A binder to this site on a Crp/Fnr family transcriptional regulator from Echinicola had to suit a chemically mixed surface, where tyrosine rings and aliphatic side chains lay among histidine, threonine, charged residues and exposed backbone. Every structure and binding outcome described here was computed rather than measured.

Target sequence: MERFLTAEELKKEFDSYYQLDLSVYEQLVPYLPLRSYPKSTELKGPGEIEHCARYVFKGAIAMLYPTENGRDFRVRIFKKGMVATHLESFTQQIPSPYIIKTLEYSVVLELSTIAEKYMLDNIDSVTNLSTAINRTIAQDYEAWHNIFTLPLEAGLLKLAIDFPYENGKLSIKDKSHLFKCSVSKMRRTLQKLKLIG

Starting minibinder, 76 residues: MTLKEVEPAVVPFIVQHGDEVADNNDGTDAEILAALQKAFLEKLKEEGNTVDMTPEVVRLLQDYLEELLRQYRERR

Computed backbone of the complex, before any changes:
Amino acid sequence: MERFLTAEELKKEFDSYYQLDLSVYEQLVPYLPLRSYPKSTELKGPGEIEHCARYVFKGAIAMLYPTENGRDFRVRIFKKGMVATHLESFTQQIPSPYIIKTLEYSVVLELSTIAEKYMLDNIDSVTNLSTAINRTIAQDYEAWHNIFTLPLEAGLLKLAIDFPYENGKLSIKDKSHLFKCSVSKMRRTLQKLKLIG
Amino acid sequence: MTLKEVEPAVVPFIVQHGDEVADNNDGTDAEILAALQKAFLEKLKEEGNTVDMTPEVVRLLQDYLEELLRQYRERR
Repeated sequence: MERFLTAEELKKEFDSYYQLDLSVYEQLVPYLPLRSYPKSTELKGPGEIEHCARYVFKGAIAMLYPTENGRDFRVRIFKKGMVATHLESFTQQIPSPYIIKTLEYSVVLELSTIAEKYMLDNIDSVTNLSTAINRTIAQDYEAWHNIFTLPLEAGLLKLAIDFPYENGKLSIKDKSHLFKCSVSKMRRTLQKLKLIG
Repeated sequence: MTLKEVEPAVVPFIVQHGDEVADNNDGTDAEILAALQKAFLEKLKEEGNTVDMTPEVVRLLQDYLEELLRQYRERR
């Protein structure tokens, strides 16, 4: 059985991006099913084209970079209020190496590429909301990326300050991959900064 | 229902039910497409709507359901 937010719930959730009339959201409801996924559900496999953007209403989702030995590294964390997708693959419909997987029980509002194309082509004002959401995604990605360009100590401190939730979802191995340093160096630096016990 | 009415109905059907129908029907692409179209038309009939199956409507349905099946197969 499909679940949905009401138009009023959609408007409440998205008005911070760009205000649209309730009547627009009434048209959007049937295109945006609310779906639940258990912990550790693979939503997108490696090498697949991203066909879906998922707004996280509850829970958490990770983007992972696969390795040849099967140990995947978390490279992005999507928490409540974020859009879980590989945006380049979703928008350009090209293959993506990344895995999208739930970290815990999650509830998402799903937007398929089929629904997105229809909505953008046929429902007035949706482009304005889409543009505002995409701007926020780009800003968040830039802020995230910039952390890993900093010197290691500064980057780890800024990660802990600006992204504390995400920081708690990254292992030492994940951080070593993101900052491109050894696990040994990462552990010593985290201990020096008193960011692990 | 005319072409302009069918398009806004088939997209919600695809996003809400498409994978479920495909999961429940093994077979060739043609057999799964037929099952998808049948499920869509039955859903409309339950809502009190009948579809005027003009060549344009048939083509529209085929195009949308083929794209759904293409995406479904890629995830398999």

On binder helix 1, V11 lay against target Y31, A115 and Y118. Binder P12 and V15 also met target Y31, while E7 met target Y118 and Q16 reached target E2 and F4. Binder I14 joined Y64, E67 and Q71 of helix 3 around target I114. Further along helix 3, E74 hydrogen-bonded to target H51 and the I49 backbone. Each trial modified the baseline, meaning the best design so far, and its substitutions were carried forward only where stated.

Trial 1, E7N+P8Q, ranked lower than the starting design. The shorter N7 only grazed target Y118, against which glutamate had rested, and Q8 lacked the backbone hydrogen bond that proline had made to target Y31. Either loss could have contributed.

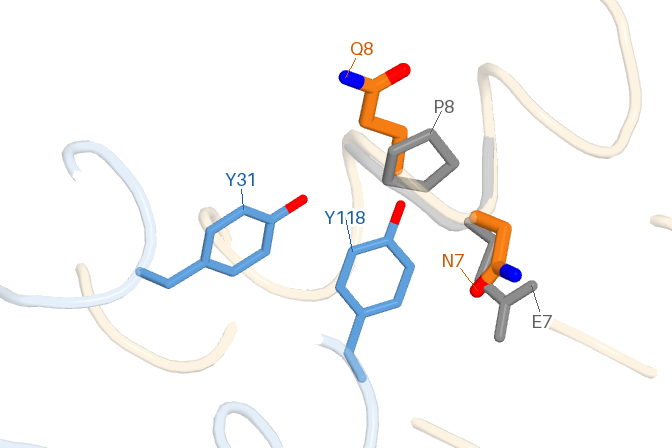
E7N+P8Q beside target Y31 and Y118, with old side chains in gray, new ones in orange and target residues in blue. The close-ups each come from a single predicted structure, whose polar contacts are dashed; the discussion ignores those that don't recur across predictions.

In trial 2, E7V+E74M, predicted affinity fell sharply. The binder could not be placed reliably, so its new contacts were unknown. Methionine could not have reproduced the carboxylate's hydrogen bonding at target I49 and H51, and valine offered less reach toward target Y118, so both helices may have lost support.

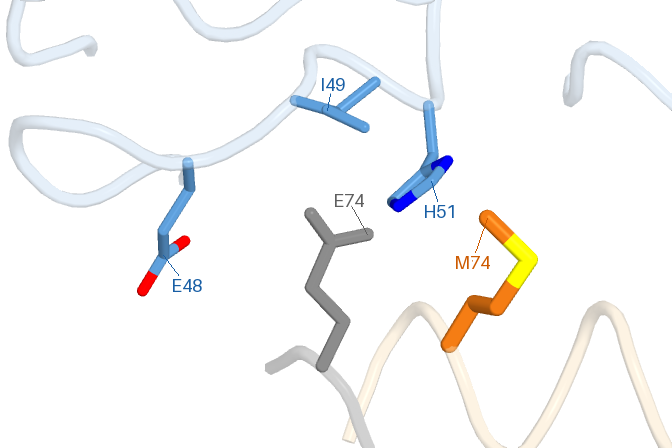
E74M with target E48, I49 and H51.

Computed binding went far down with V11A+L68R in trial 3. No dependable complex emerged. Binder V11 had occupied the nonpolar patch of target Y31, A115 and Y118, whereas L68 had only brushed target I114. Lost hydrophobic contact, a bulky charge in place of leucine, or both could have been responsible.

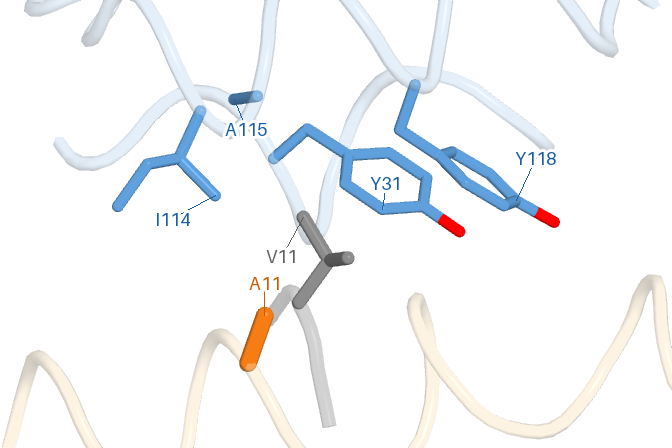
V11A superimposed on the baseline pose, with target Y31, I114, A115 and Y118.

Trial 4 tested P8Q alone and left the ranking essentially unchanged. Glutamine again gave up the backbone hydrogen bond to target Y31 and only skimmed the two tyrosines. That bond therefore appeared dispensable, which pointed to E7N as the likelier liability in trial 1.

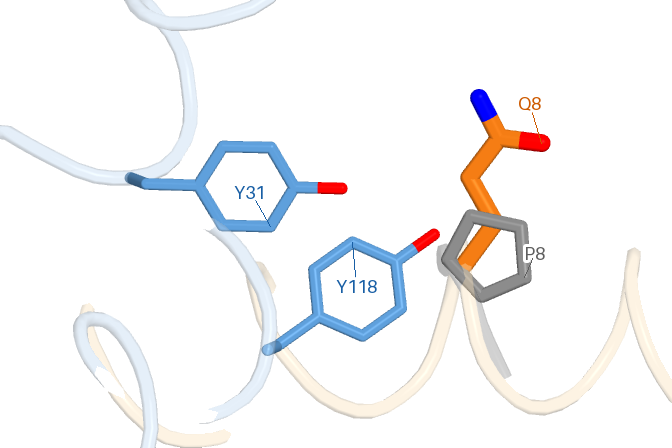
P8Q near target Y31 and Y118.

V11A by itself, in trial 5, made the modelled interaction much weaker. Removing just two methyl groups left the binder without a reliable placement, enough to account for trial 3 without L68R. The branched valine probably filled space against target Y31, A115 and Y118 and shielded them from water, as alanine could not.

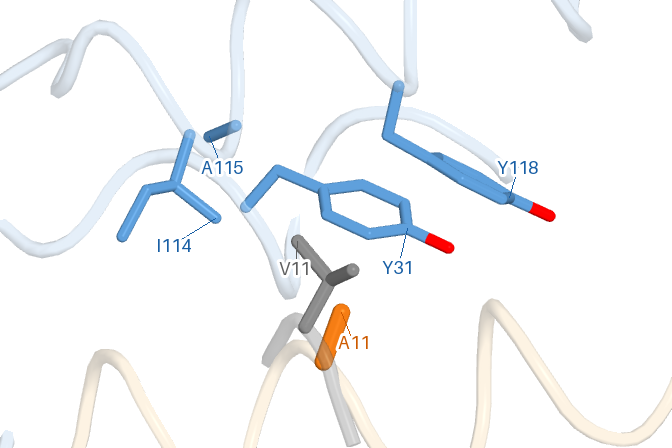
V11A overlaid on the baseline pose among target Y31, I114, A115 and Y118.

With P8A+E74D in trial 6, predicted affinity rose, and both substitutions entered the baseline. Binder A8 kept the backbone hydrogen bond to target Y31. D74 kept the bonds to target H51 and the I49 backbone, while its packing shifted from I49 to H51. The shorter acid may have held its carboxylate in place with less flexibility, and alanine generally suits a helix better than proline, but the two effects were not separated.

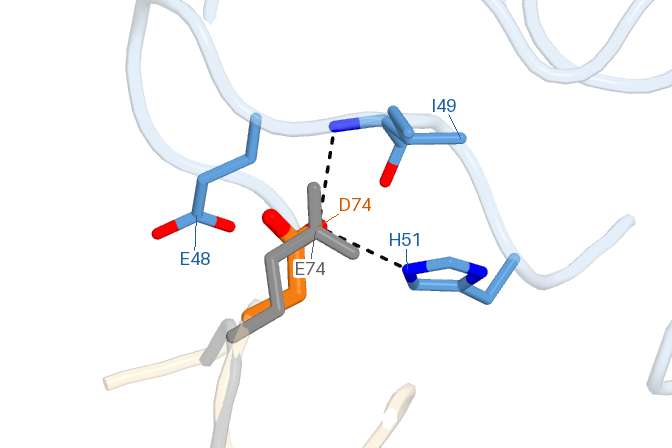
E74D beside target E48, I49 and H51.

Trial 7, D74A+R76K, ranked below this new baseline. Alanine lost the hydrogen bonds to target I49 and H51, and new packing of binder R75 against that histidine did not compensate. K76 made no lasting contact, but R76 had only grazed target E48, so the missing carboxylate was the more plausible cause.

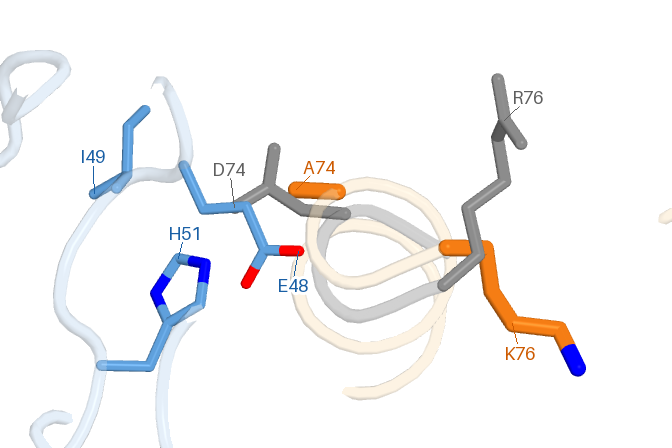
D74A+R76K with target E48, I49 and H51.

The pair in trial 8, K4N+I14D, was expected to hurt severely. The complex could not be modelled with confidence. Binder K4 had made no persistent contact, whereas I14 had rested against target I114. A carboxylate beside that hydrocarbon would be costly to strip of water, making I14D the main suspect.

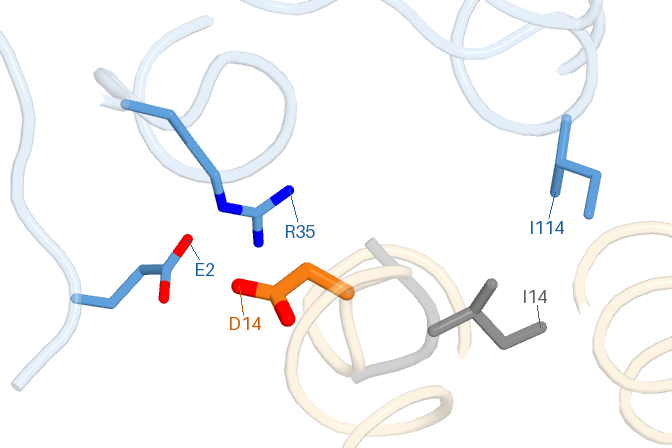
I14D superimposed on the baseline pose, with target E2, R35 and I114.

Trial 9 introduced A8R+R70P, and computed binding went down steeply. No trustworthy pose remained to explain why. Binder R70 had only skimmed target I49, H51 and Q93, but proline, which lacks a backbone NH, could have distorted the helix carrying Q71 and D74. A large arginine near target Y31 might also have interfered.

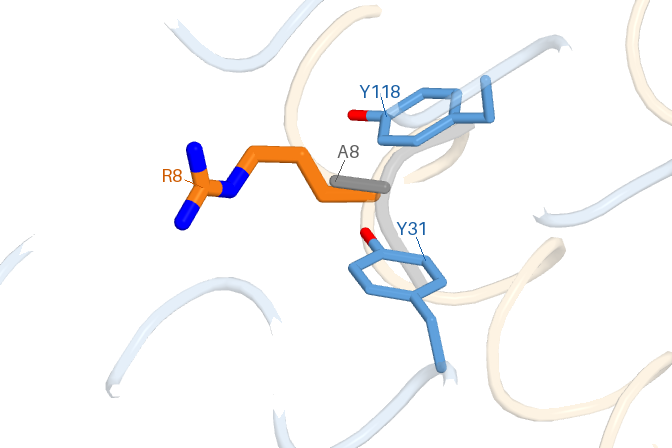
A8R near target Y31 and Y118.

The modelled interaction got stronger with P12A in trial 10, and the substitution was carried forward. Proline had touched target P30 and Y31, while alanine retained only Y31, so the contacts did not explain the gain. Restoring a backbone NH may have made helix 1 more regular next to V11.

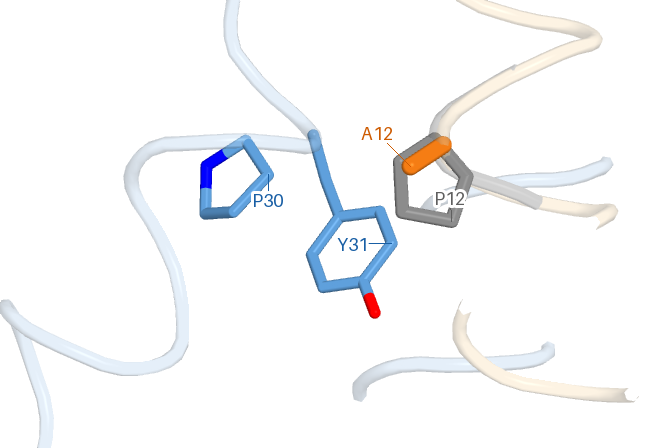
P12A beside target P30 and Y31.

In trial 11, A12E+I14V, predicted affinity fell. Binder E12 lay against target P30 instead of Y31. V14 still met target I114, and binder V15 gained contact with target A115. The cost may have come from putting a charge by the target's proline and tyrosine, or from covering I114 with a smaller side chain.

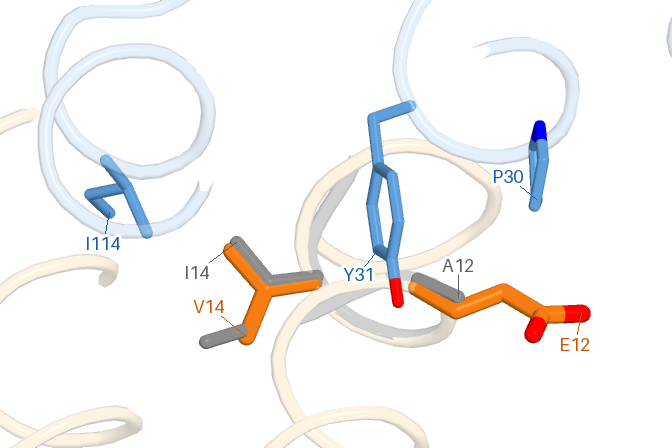
A12E+I14V with target P30, Y31 and I114.

E67F+L68N ranked far lower in trial 12. Phenylalanine preserved the contact with target I114, while N68 lost leucine's marginal one. Further away, binder D74 lost its hydrogen bonds to target I49 and H51, although binder Q71 gained one to H51 and V15 reached target A115. This suggested a shift of helix 3, perhaps because polar asparagine disturbed the binder's own packing or the aromatic ring needed more room.

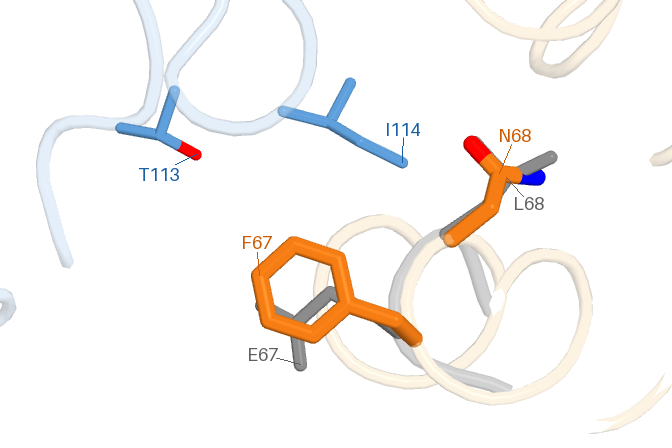
E67F+L68N next to target T113 and I114.

Trial 13, E7A+R75A, was expected to hurt binding. A7 scarcely reached target Y118, and position 75 lost only a glancing contact with target H51. As in trial 1, the result was consistent with the length of glutamate being useful for lying along the tyrosine ring, although position 7 was not changed alone.

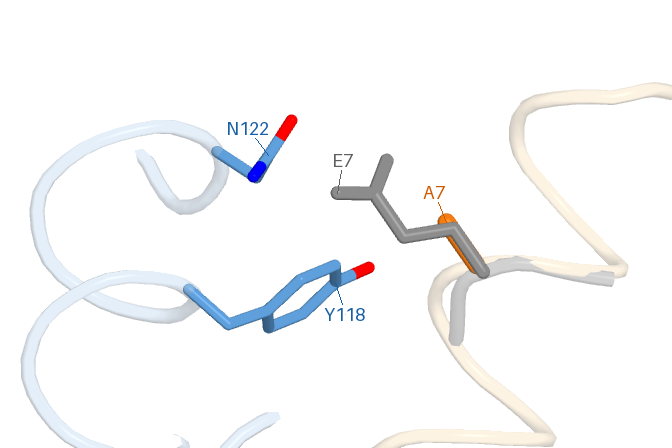
E7A with target Y118 and N122.

Computed binding went down with Q71L in trial 14. Leucine still lay against target H51 and I114, and binder R75 gained contact with H51, but the hydrogen bond to target T113 disappeared. Packing alone apparently could not replace an amide able to pair with the threonine.

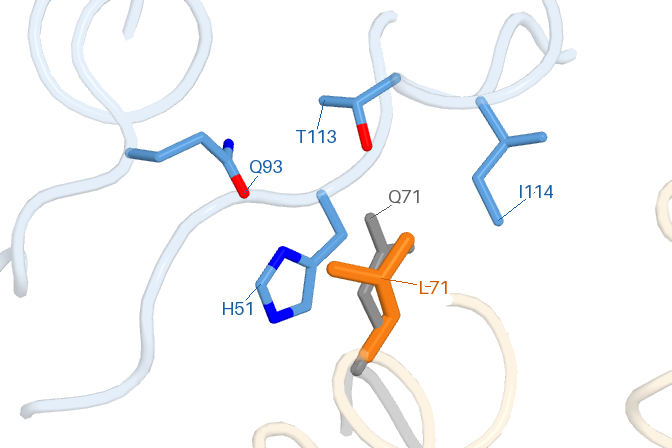
Q71L among target H51, Q93, T113 and I114.

I32V, in trial 15, made no appreciable difference to predicted affinity and was not retained. This helix 2 position had no sustained contact with the target as either residue. A hydrogen bond appeared between binder K4 and target N122, without evident benefit.

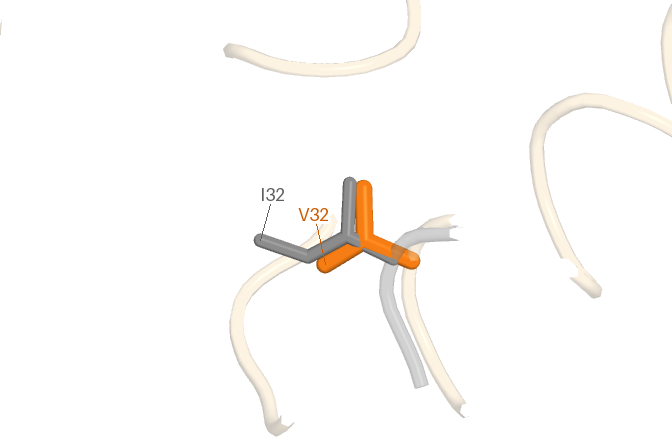
I32V, with no target residue near enough to be drawn.

With V11E+A12Q in trial 16, the modelled interaction became far weaker. No reliable binding geometry was obtained. Binder V11 had contacted target Y31 and Y118, and A12 had contacted Y31. Given the effect of V11A, a charge in place of the hydrophobic valine was the likely cause, though glutamine at position 12 could have added to it.

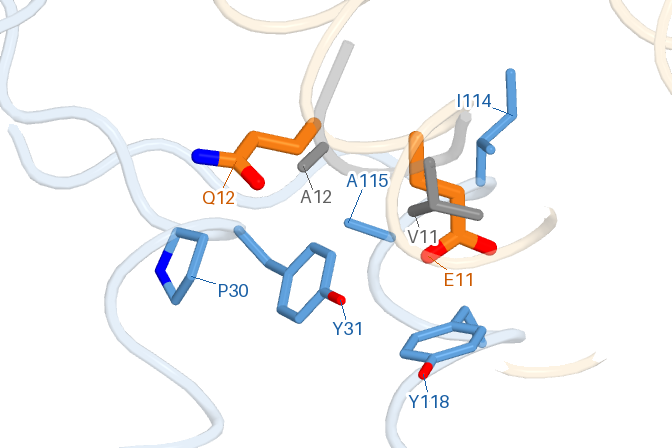
V11E+A12Q overlaid on the baseline pose, with target P30, Y31, I114, A115 and Y118.

Predicted affinity fell in trial 17, Q71E+D74E. Binder E71 preserved the contacts of glutamine, including the hydrogen bond to target T113. E74 still bonded to target H51 but no longer to the I49 backbone. The longer acid may have fitted less well, although it had made that bond in the starting design; repulsion between carboxylates one helical turn apart was another possibility.

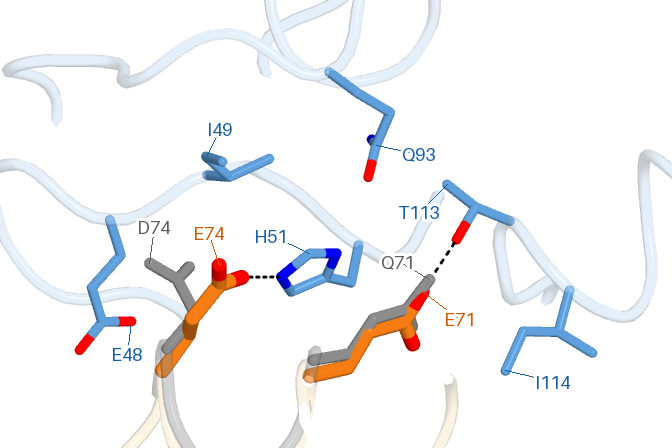
Q71E+D74E with target E48, I49, H51, Q93, T113 and I114.

Trial 18, D74Y, ranked lower than the baseline. Tyrosine hydrogen-bonded to the backbone of target G47 and I49 and lay against E48 and I49, but the bond to target H51 was lost. The ring's new contacts were apparently worth less than a compact carboxylate engaging both backbone and histidine.

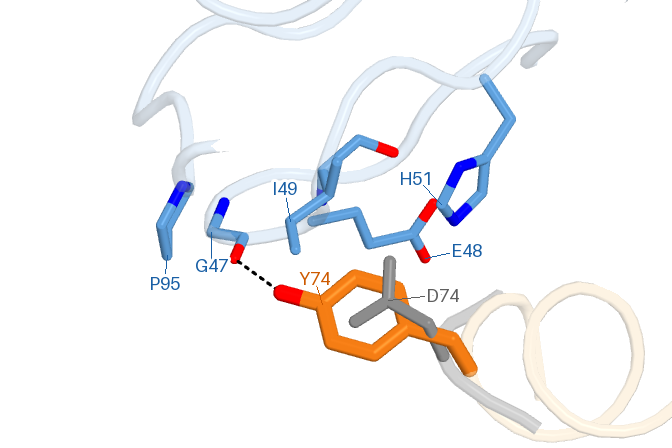
D74Y beside target G47, E48, I49, H51 and P95.

The best design overall was that of trial 10, carrying P8A+P12A+E74D. It ranked far higher than the starting design, and its interface was predicted with confidence.

Final sequence: MTLKEVEAAVVAFIVQHGDEVADNNDGTDAEILAALQKAFLEKLKEEGNTVDMTPEVVRLLQDYLEELLRQYRDRR

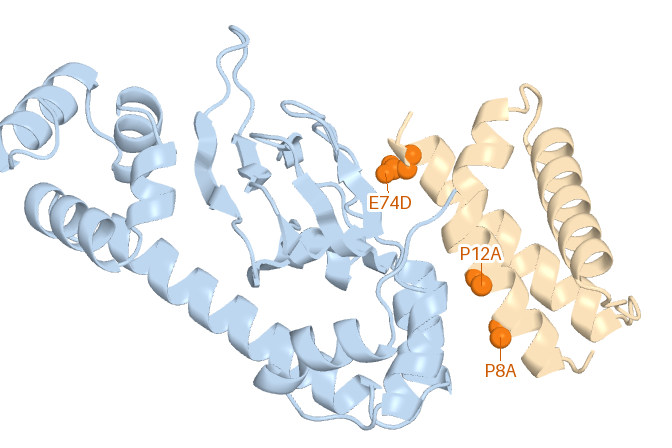
The final complex, with the target in pale blue, the binder in pale orange and the side chains changed by P8A+P12A+E74D as orange spheres.

For this target, the predictions favored hydrophobic contact from helix 1 combined with hydrogen bonding from helix 3. The clearest requirements were a nonpolar side chain larger than alanine at binder position 11, where valine met target Y31 and Y118; a hydrogen-bonding group at 71, where glutamine met target T113; and an acid at 74, apparently best as aspartate, bridging target H51 and the I49 backbone. Alanine was preferred to proline at binder position 12. Evidence from paired substitutions was less direct, but supported alanine at 8, glutamate at 7 along target Y118, and isoleucine at 14 against target I114. Binder V15, Q16 and Y64 also contacted the target but were never varied.

The predictions argued against shrinking binder V11, making Q71 nonpolar or replacing D74 with an aromatic ring. On paired evidence, they also disfavored charge at binder positions 11, 12 and 14, nonpolar residues at 74, polar replacements for L68, and proline within helix 3.